# Designing a minibinder for holo-[acyl-carrier-protein] synthase

A phenylalanine stands out on one helix of the Thermodesulfovibrio holo-[acyl-carrier-protein] synthase, its ring flanked by lysines at the edge of a hydrophobic patch. Our starting design, a helical minibinder of 77 residues, gathers around this ring. All structures and outcomes here are computed predictions, with no assay behind them.

Target sequence: MIEGIGVDIVAIERIKKMYEKFGRKFLERLFTEKEINYSFNHSNPFPHLAARFAAKEAIIKALKKPDGLNLKDIEIINSSDGSPVVKIGKIYNKKIFLSISHEKTHTVALALVVDVKS

Starting binder: NEDEELRRRVKKVLKQVKKAAKIQRKKIAEGSEEAKEKLAQLLFLAKLLLRKIGVQSKEGIEDWVEMIEEHIDDFNQ

Folding the sequences together gives this model.
Amino acid sequence: MIEGIGVDIVAIERIKKMYEKFGRKFLERLFTEKEINYSFNHSNPFPHLAARFAAKEAIIKALKKPDGLNLKDIEIINSSDGSPVVKIGKIYNKKIFLSISHEKTHTVALALVVDVKS
Amino acid sequence: NEDEELRRRVKKVLKQVKKAAKIQRKKIAEGSEEAKEKLAQLLFLAKLLLRKIGVQSKEGIEDWVEMIEEHIDDFNQ
Repeated sequence: MIEGIGVDIVAIERIKKMYEKFGRKFLERLFTEKEINYSFNHSNPFPHLAARFAAKEAIIKALKKPDGLNLKDIEIINSSDGSPVVKIGKIYNKKIFLSISHEKTHTVALALVVDVKS
Repeated sequence: NEDEELRRRVKKVLKQVKKAAKIQRKKIAEGSEEAKEKLAQLLFLAKLLLRKIGVQSKEGIEDWVEMIEEHIDDFNQ
């Protein structure tokens, strides 16, 4: 049934300051090209990047023994109704449910991992 | 061998992070606002490295070790 739960909160300003210091190569270590392009299609990309970072961190915390998993292996996209959808290529026999909330300065993500073979 | 070399680089980088953090904490005690941001950036990088160690992501470990190695001198100032 439920295998794990994870939560992460991140300051949007932290992501912004890291990008200002280390440039696009910092983003490329954390995000897919699709995630970067989506975020920068907005006037302020940093809330979108922070949301994806928090989501990825929450998912990793919720996973049991995610050996070898990189943050880029987890891709967060928005469905047509605006809800986040998780794409992950190294995990099978699991479903991941994701909820993201934000305010002006911070974003929080909650991930629930369910084992579908139980 | 390859795994032994990576462990050596990680150990060295974490020691460098500790030294740089001590420098920035002293500057914070002296009133430096710039040092506050440098320390926050350094600790965020260290957190990401420790995360990659915890999930045993060799590629992730190499990526963040390289990131820290490339910039550690800035954090010593």

That ring is the target's Phe22, and the patch continues through Met18, Phe26, Leu30 and Phe53. The binder covers it with its second and third helices, while the turn between them meets a target loop running from Pro66 to Asn70. Every substitution is made in the binder, and each mutant is compared with the baseline, the best design so far.

1. Is the H71Y mutant a stronger or weaker binder than the starting design? Weaker, by prediction. His71, on the binder's third helix, rests against the target's Phe22, and the larger tyrosine ring does the same. The contacts don't explain the drop.

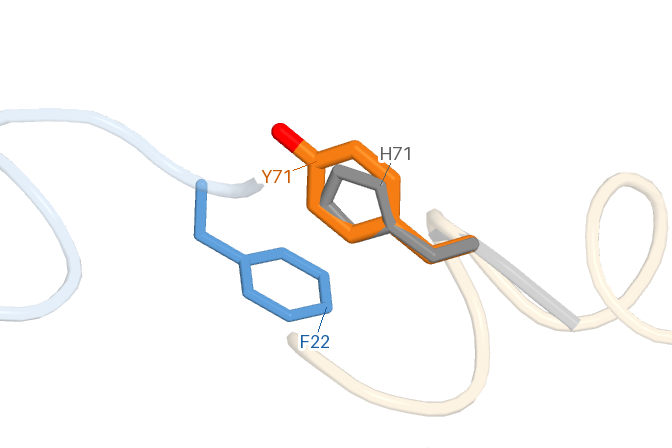
H71Y beside the target's Phe22, with the old side chain in gray, the new one in orange and the target in blue. Only one of the repeated predictions is pictured each time, with dashes for its possible hydrogen bonds; the text follows the consensus of the predictions, so the two can differ.

2. Is W64F an upgrade? No, it is a large predicted downgrade. Trp64, on the binder's third helix, lies against the target's Phe26, Arg29 and Leu30. With phenylalanine there, the binder can't be placed reliably. The smaller ring probably covers too little of this surface.

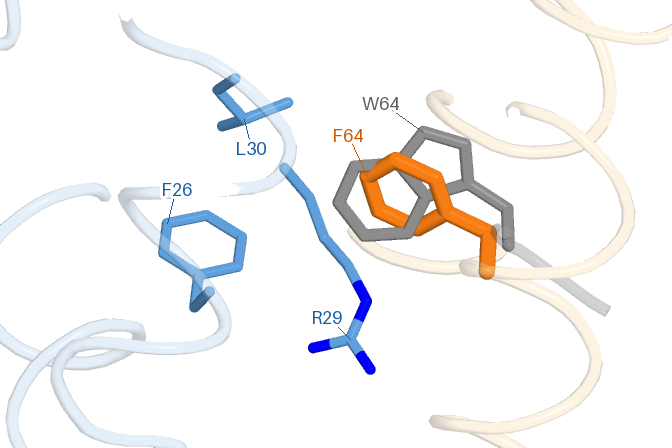
W64F with the target's Phe26, Arg29 and Leu30.

3. Does Q41L compromise binding? Yes, predicted binding is badly compromised. Gln41, on the binder's second helix, touches the target's Met18 and Lys21, while the leucine mutant has no dependable docked arrangement. A polar tip may suit this border between greasy and charged surface better than a branched hydrocarbon does.

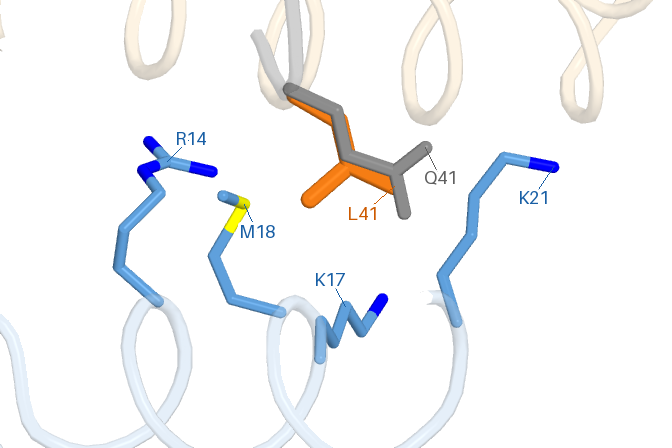
Q41L with the target's Arg14, Lys17, Met18 and Lys21.

4. Does E37D make a stronger or weaker binder than the baseline? A weaker one, as modelled. The binder's Glu37, on the second helix, forms a salt bridge with the target's Arg14 and leans on Lys17. Aspartate keeps the charge but pairs with Lys17 instead. Being one carbon shorter, it likely lacks the reach for the arginine.

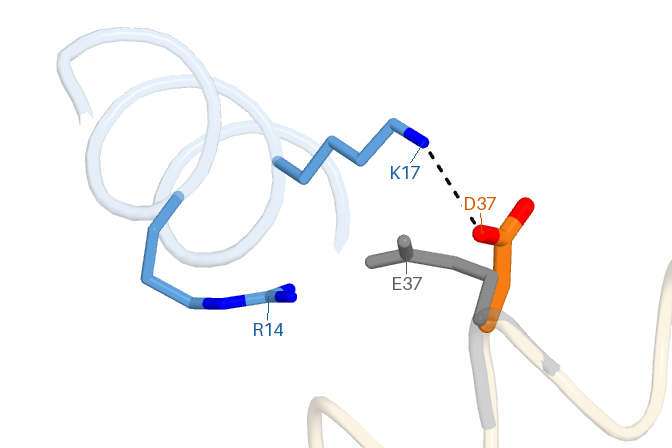
E37D beside the target's Arg14 and Lys17.

5. Is Q56G an upgrade? Yes, a predicted upgrade, and it becomes the baseline. Gln56, in the binder's loop, only grazes the target's Asp67 and Gly68, and glycine just brushes the latter. Elsewhere, the binder's Ser57 gains a hydrogen bond to the backbone of target Gly68, and the binder's Asp63 and Met67 settle against target Arg29 and Lys25, respectively. Glycine's backbone freedom may help its neighbours sit better.

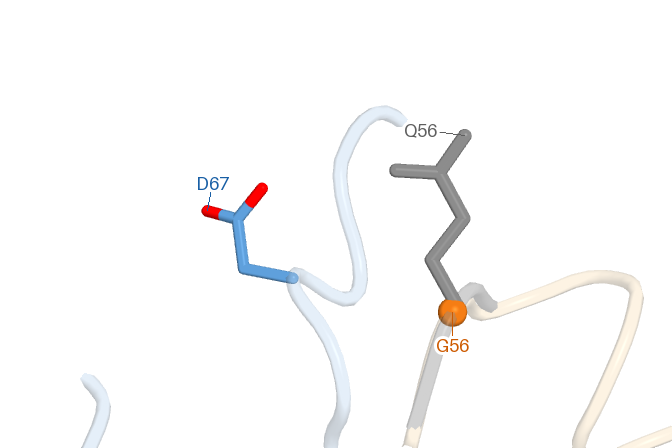
Q56G near the target's Asp67.

6. Does E70W compromise binding? Yes, modelled binding falls below that of the Q56G baseline. The binder's Glu70, on the third helix, pairs with the target's Lys25, whereas tryptophan finds no lasting partner. Hydrogen bonds to the target's Gly68 and Asn70 also disappear. The extra bulk apparently offers nothing to replace the salt bridge.

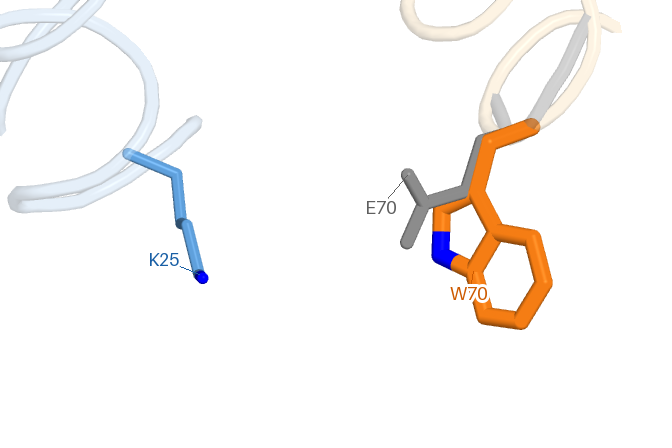
E70W next to the target's Lys25.

7. Is the W64K mutant stronger or weaker than the baseline? Much weaker, the prediction says. The binder loses the indole that covers the target's Phe26, Arg29 and Leu30, and no trustworthy complex emerges. Lysine would bring a positive charge near that arginine, but since phenylalanine also fares badly, losing the broad ring is the likelier common cause.

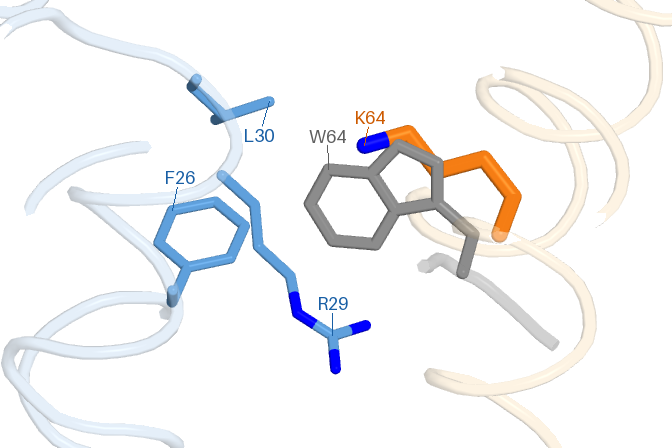
W64K with the target's Phe26, Arg29 and Leu30.

8. Is F44Y an upgrade? No, it is computed to be a steep downgrade. Phe44, on the binder's second helix, nestles among the target's Arg14, Met18, Phe26 and Phe53. Tyrosine keeps the arginine and methionine but loses both aromatic partners. Burying a hydroxyl without a hydrogen-bond partner is costly, which may keep the ring from seating fully.

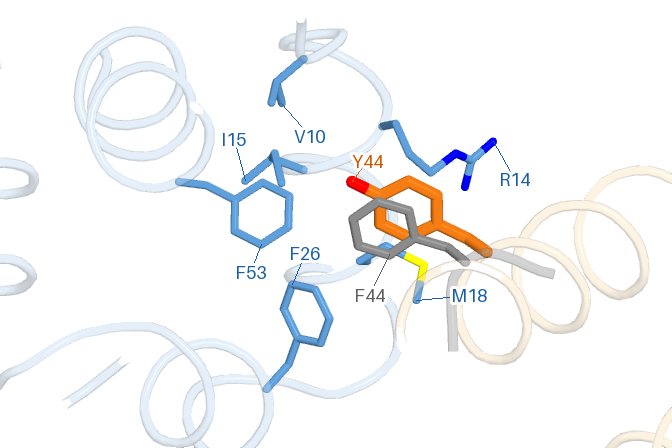
F44Y among the target's Val10, Arg14, Ile15, Met18, Phe26 and Phe53.

9. Does E37R compromise binding? Yes, and the predicted loss is large. Arginine at binder position 37 still lies along the target's Lys17, but glutamate's salt bridge to target Arg14 is gone. Reversing the charge beside these basic residues probably turns attraction into repulsion.

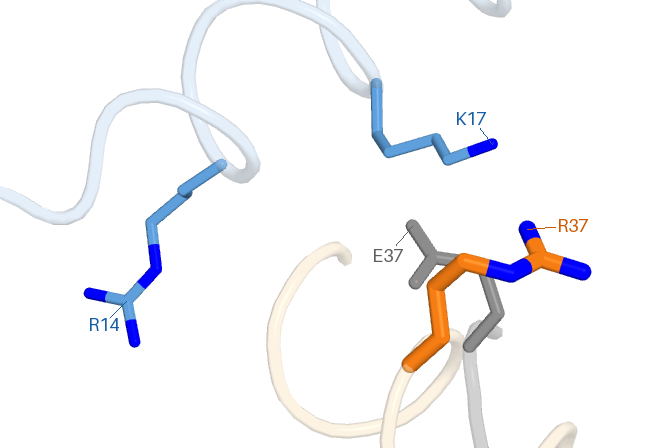
E37R beside the target's Arg14 and Lys17.

10. With Q56G in place, is the H71Y mutant stronger or weaker than the baseline? Far weaker, by prediction. Tyrosine keeps histidine's contact with the target's Phe22 and now also reaches Lys21. Meanwhile, the binder's Gln41 loses touch with that lysine, and hydrogen bonds to target Gly68 and Arg29 vanish. Although contacts form elsewhere, the bigger ring may disturb the overall fit.

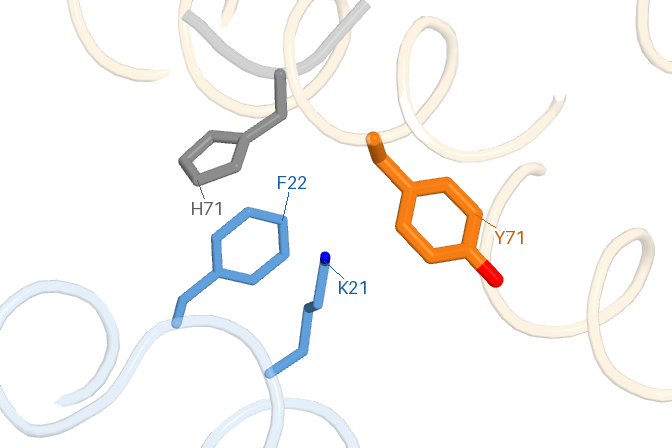
H71Y with the target's Lys21 and Phe22.

11. Is E37K an upgrade? No, it is a major downgrade in predicted binding. The binder gives up the glutamate that pairs with the target's Arg14, and its placement becomes uncertain. As with arginine, a positive side chain seems poorly matched to this positive corner of the site.

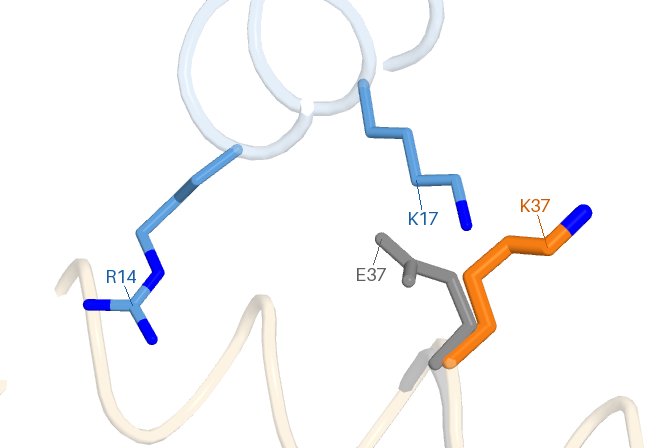
E37K beside the target's Arg14 and Lys17.

12. Does S57T compromise binding? Yes, binding is expected to suffer greatly. Like serine, threonine in the binder's loop touches the target's Gly68 and hydrogen-bonds to Asn70, but it lacks serine's bond to the Gly68 backbone. Other hydrogen bonds form along the target loop, while the binder's third helix loses links to target Lys25, Arg29 and Asn70. The added methyl group may shift how the turn and helix sit.

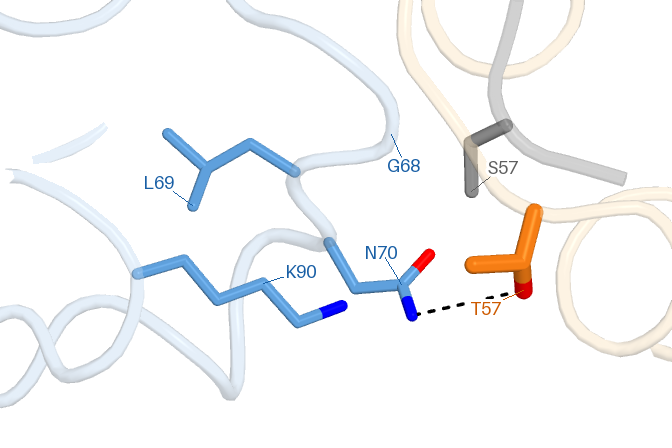
S57T with the target's Gly68, Leu69, Asn70 and Lys90.

13. Is the V55A mutant a stronger or weaker binder than the baseline? Weaker, as computed. Val55 ends the binder's second helix, resting on the target's Pro66 and Gly68 and sharing a backbone hydrogen bond with that glycine. Alanine preserves the bond but loses the packing, which suggests that valine's branched side chain helps hold the target loop.

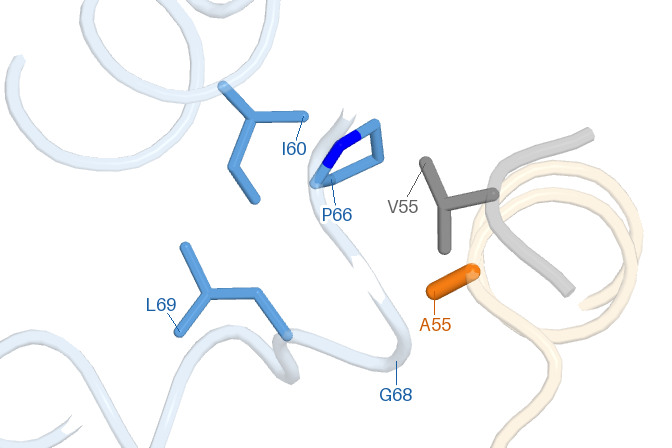
V55A with the target's Ile60, Pro66, Gly68 and Leu69.

14. Is L48S an upgrade? No, the prediction is a sharp downgrade. Leu48, on the binder's second helix, presses against the target's Phe53, while serine makes no consistent contact. A small polar group probably leaves a gap over the hydrophobic patch.

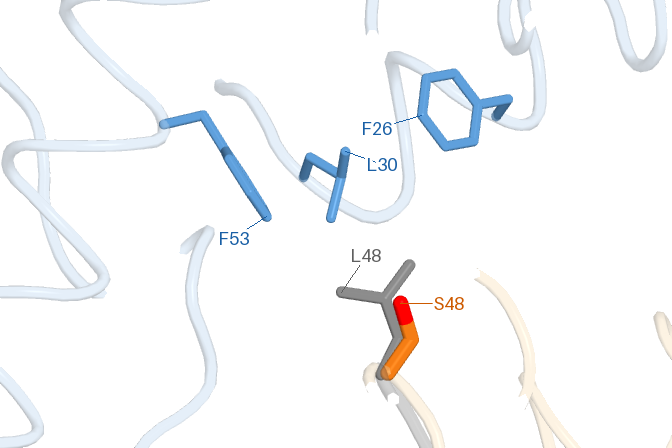
L48S with the target's Phe26, Leu30 and Phe53.

15. Does G56L compromise binding? Yes, modelled binding is severely compromised. The binder's Gly56 skims the target's Gly68, and leucine only adds a glancing contact with Leu69. Nearby, the binder's Ser57 and Glu59 lose hydrogen bonds to the target loop. With glycine ahead of both glutamine and leucine, this position likely matters through the shape of the turn.

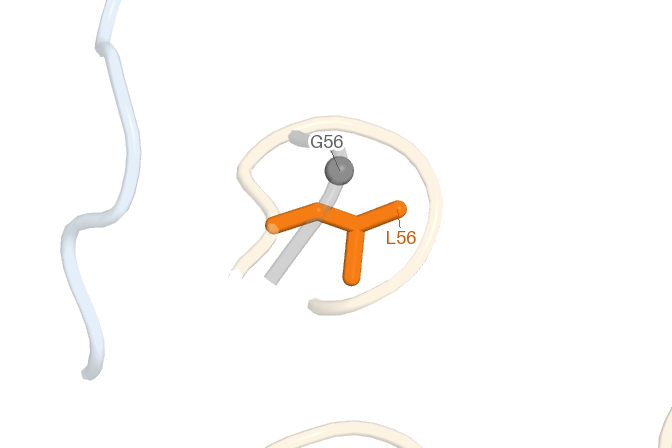
G56L, with no target residue near enough to be drawn.

16. Is the K52E mutant stronger or weaker than the baseline? Much stronger, by prediction, and it becomes the new baseline. Lys52, on the binder's second helix, hydrogen-bonds to the backbone of the target's Leu69, whereas glutamate only brushes Leu69, Asn70 and Leu71. Elsewhere, binder Leu48 reaches target Leu30, binder Asp63 pairs with target Lys72, and binder Arg51 no longer sits close to the like-charged target Lys61. The binder's Ser57 loses its hydrogen bonds to the target loop, so those are evidently dispensable here. Since the new glutamate forms no salt bridge with the target, the gain may come from better seating and a better overall charge match to this basic site.

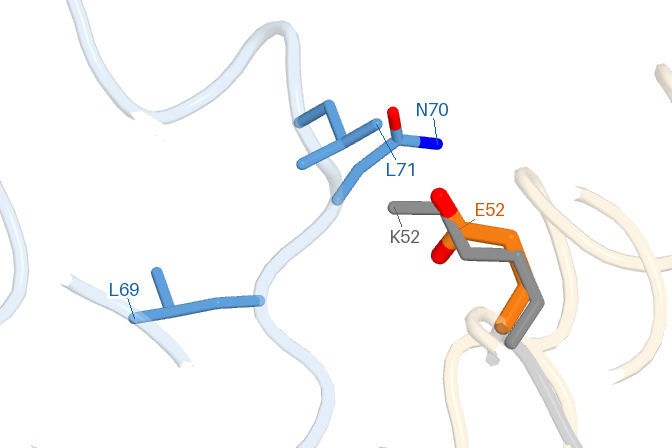
K52E with the target's Leu69, Asn70 and Leu71.

17. Is Q41N an upgrade on the baseline carrying Q56G and K52E? No, it is a predicted downgrade. The binder's Gln41 spans the target's Met18, Lys21 and Phe22. The shorter asparagine keeps only Met18 of these and hydrogen-bonds to target Arg14, which loses its salt bridge with binder Glu37. New salt bridges appear elsewhere, but binder Val55 loses its contact with target Pro66 and its backbone bond to Gly68. Glutamine's length seems to matter along with its polarity.

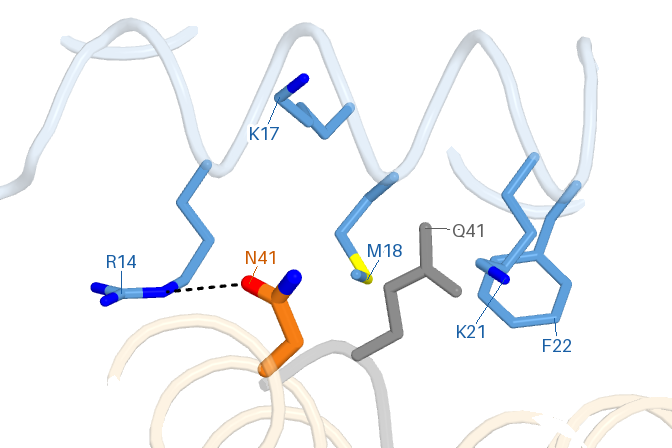
Q41N with the target's Arg14, Lys17, Met18, Lys21 and Phe22.

18. Does S57F compromise binding? Yes, computed binding weakens. The binder's Ser57 sits against the target's Gly68, while phenylalanine lies on Asn70 instead. The binder's Glu59 and Asp63 both lose their salt bridges to target Lys72. As with threonine, extra bulk in the turn may unsettle the adjoining helix.

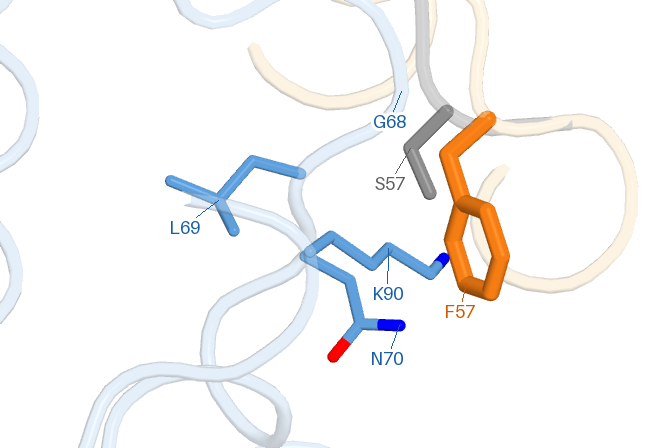
S57F with the target's Gly68, Leu69, Asn70 and Lys90.

The best design overall carries Q56G and K52E. It is predicted to bind far better than the starting design, and its interface is modelled with confidence.

Final binder: NEDEELRRRVKKVLKQVKKAAKIQRKKIAEGSEEAKEKLAQLLFLAKLLLREIGVGSKEGIEDWVEMIEEHIDDFNQ

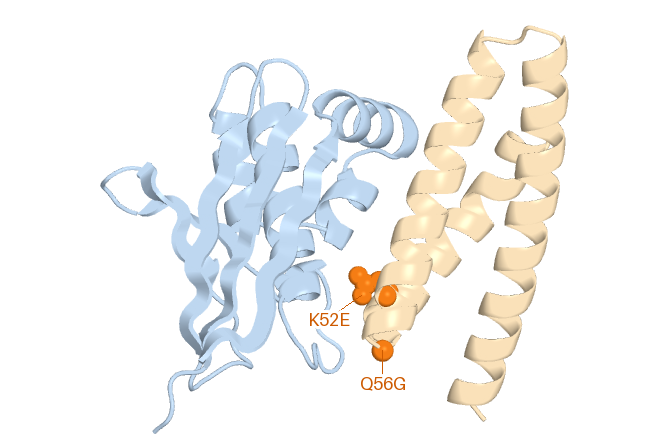
The whole final complex, with the target in pale blue, the binder in pale orange and the side chains that differ from the start as orange spheres.

So what does this target want from a binder? At the centre, the predictions favor well-fitted hydrophobic side chains. The binder's Phe44, Leu48 and Trp64 together cover the target's Met18, Phe26, Leu30 and Phe53, and the smaller or more polar replacements tried all fare much worse. Around the target's Phe22 sit the binder's Leu45, Met67, His71 and Phe75. Of these, only position 71 is varied, and histidine is preferred to tyrosine.

At the rim, the predictions favor acids facing the target's many basic residues: binder Glu37 for target Arg14, binder Glu70 for target Lys25, and glutamate over lysine at binder position 52. The binder's Glu59, Asp63, Glu66 and Asp74 form further salt bridges, and its Arg51 pairs with the target's Glu57, though no mutant tests these directly. Binder position 41 does best with the long, polar glutamine.

Against the target loop, the predictions favor a compact binder turn, with Val55 for packing, a flexible Gly56 and a small Ser57. They argue against adding bulk at 56 or 57, trimming the valine, shortening the side chains at 37 or 41, placing a positive charge at 37, or bringing polar groups into the hydrophobic centre.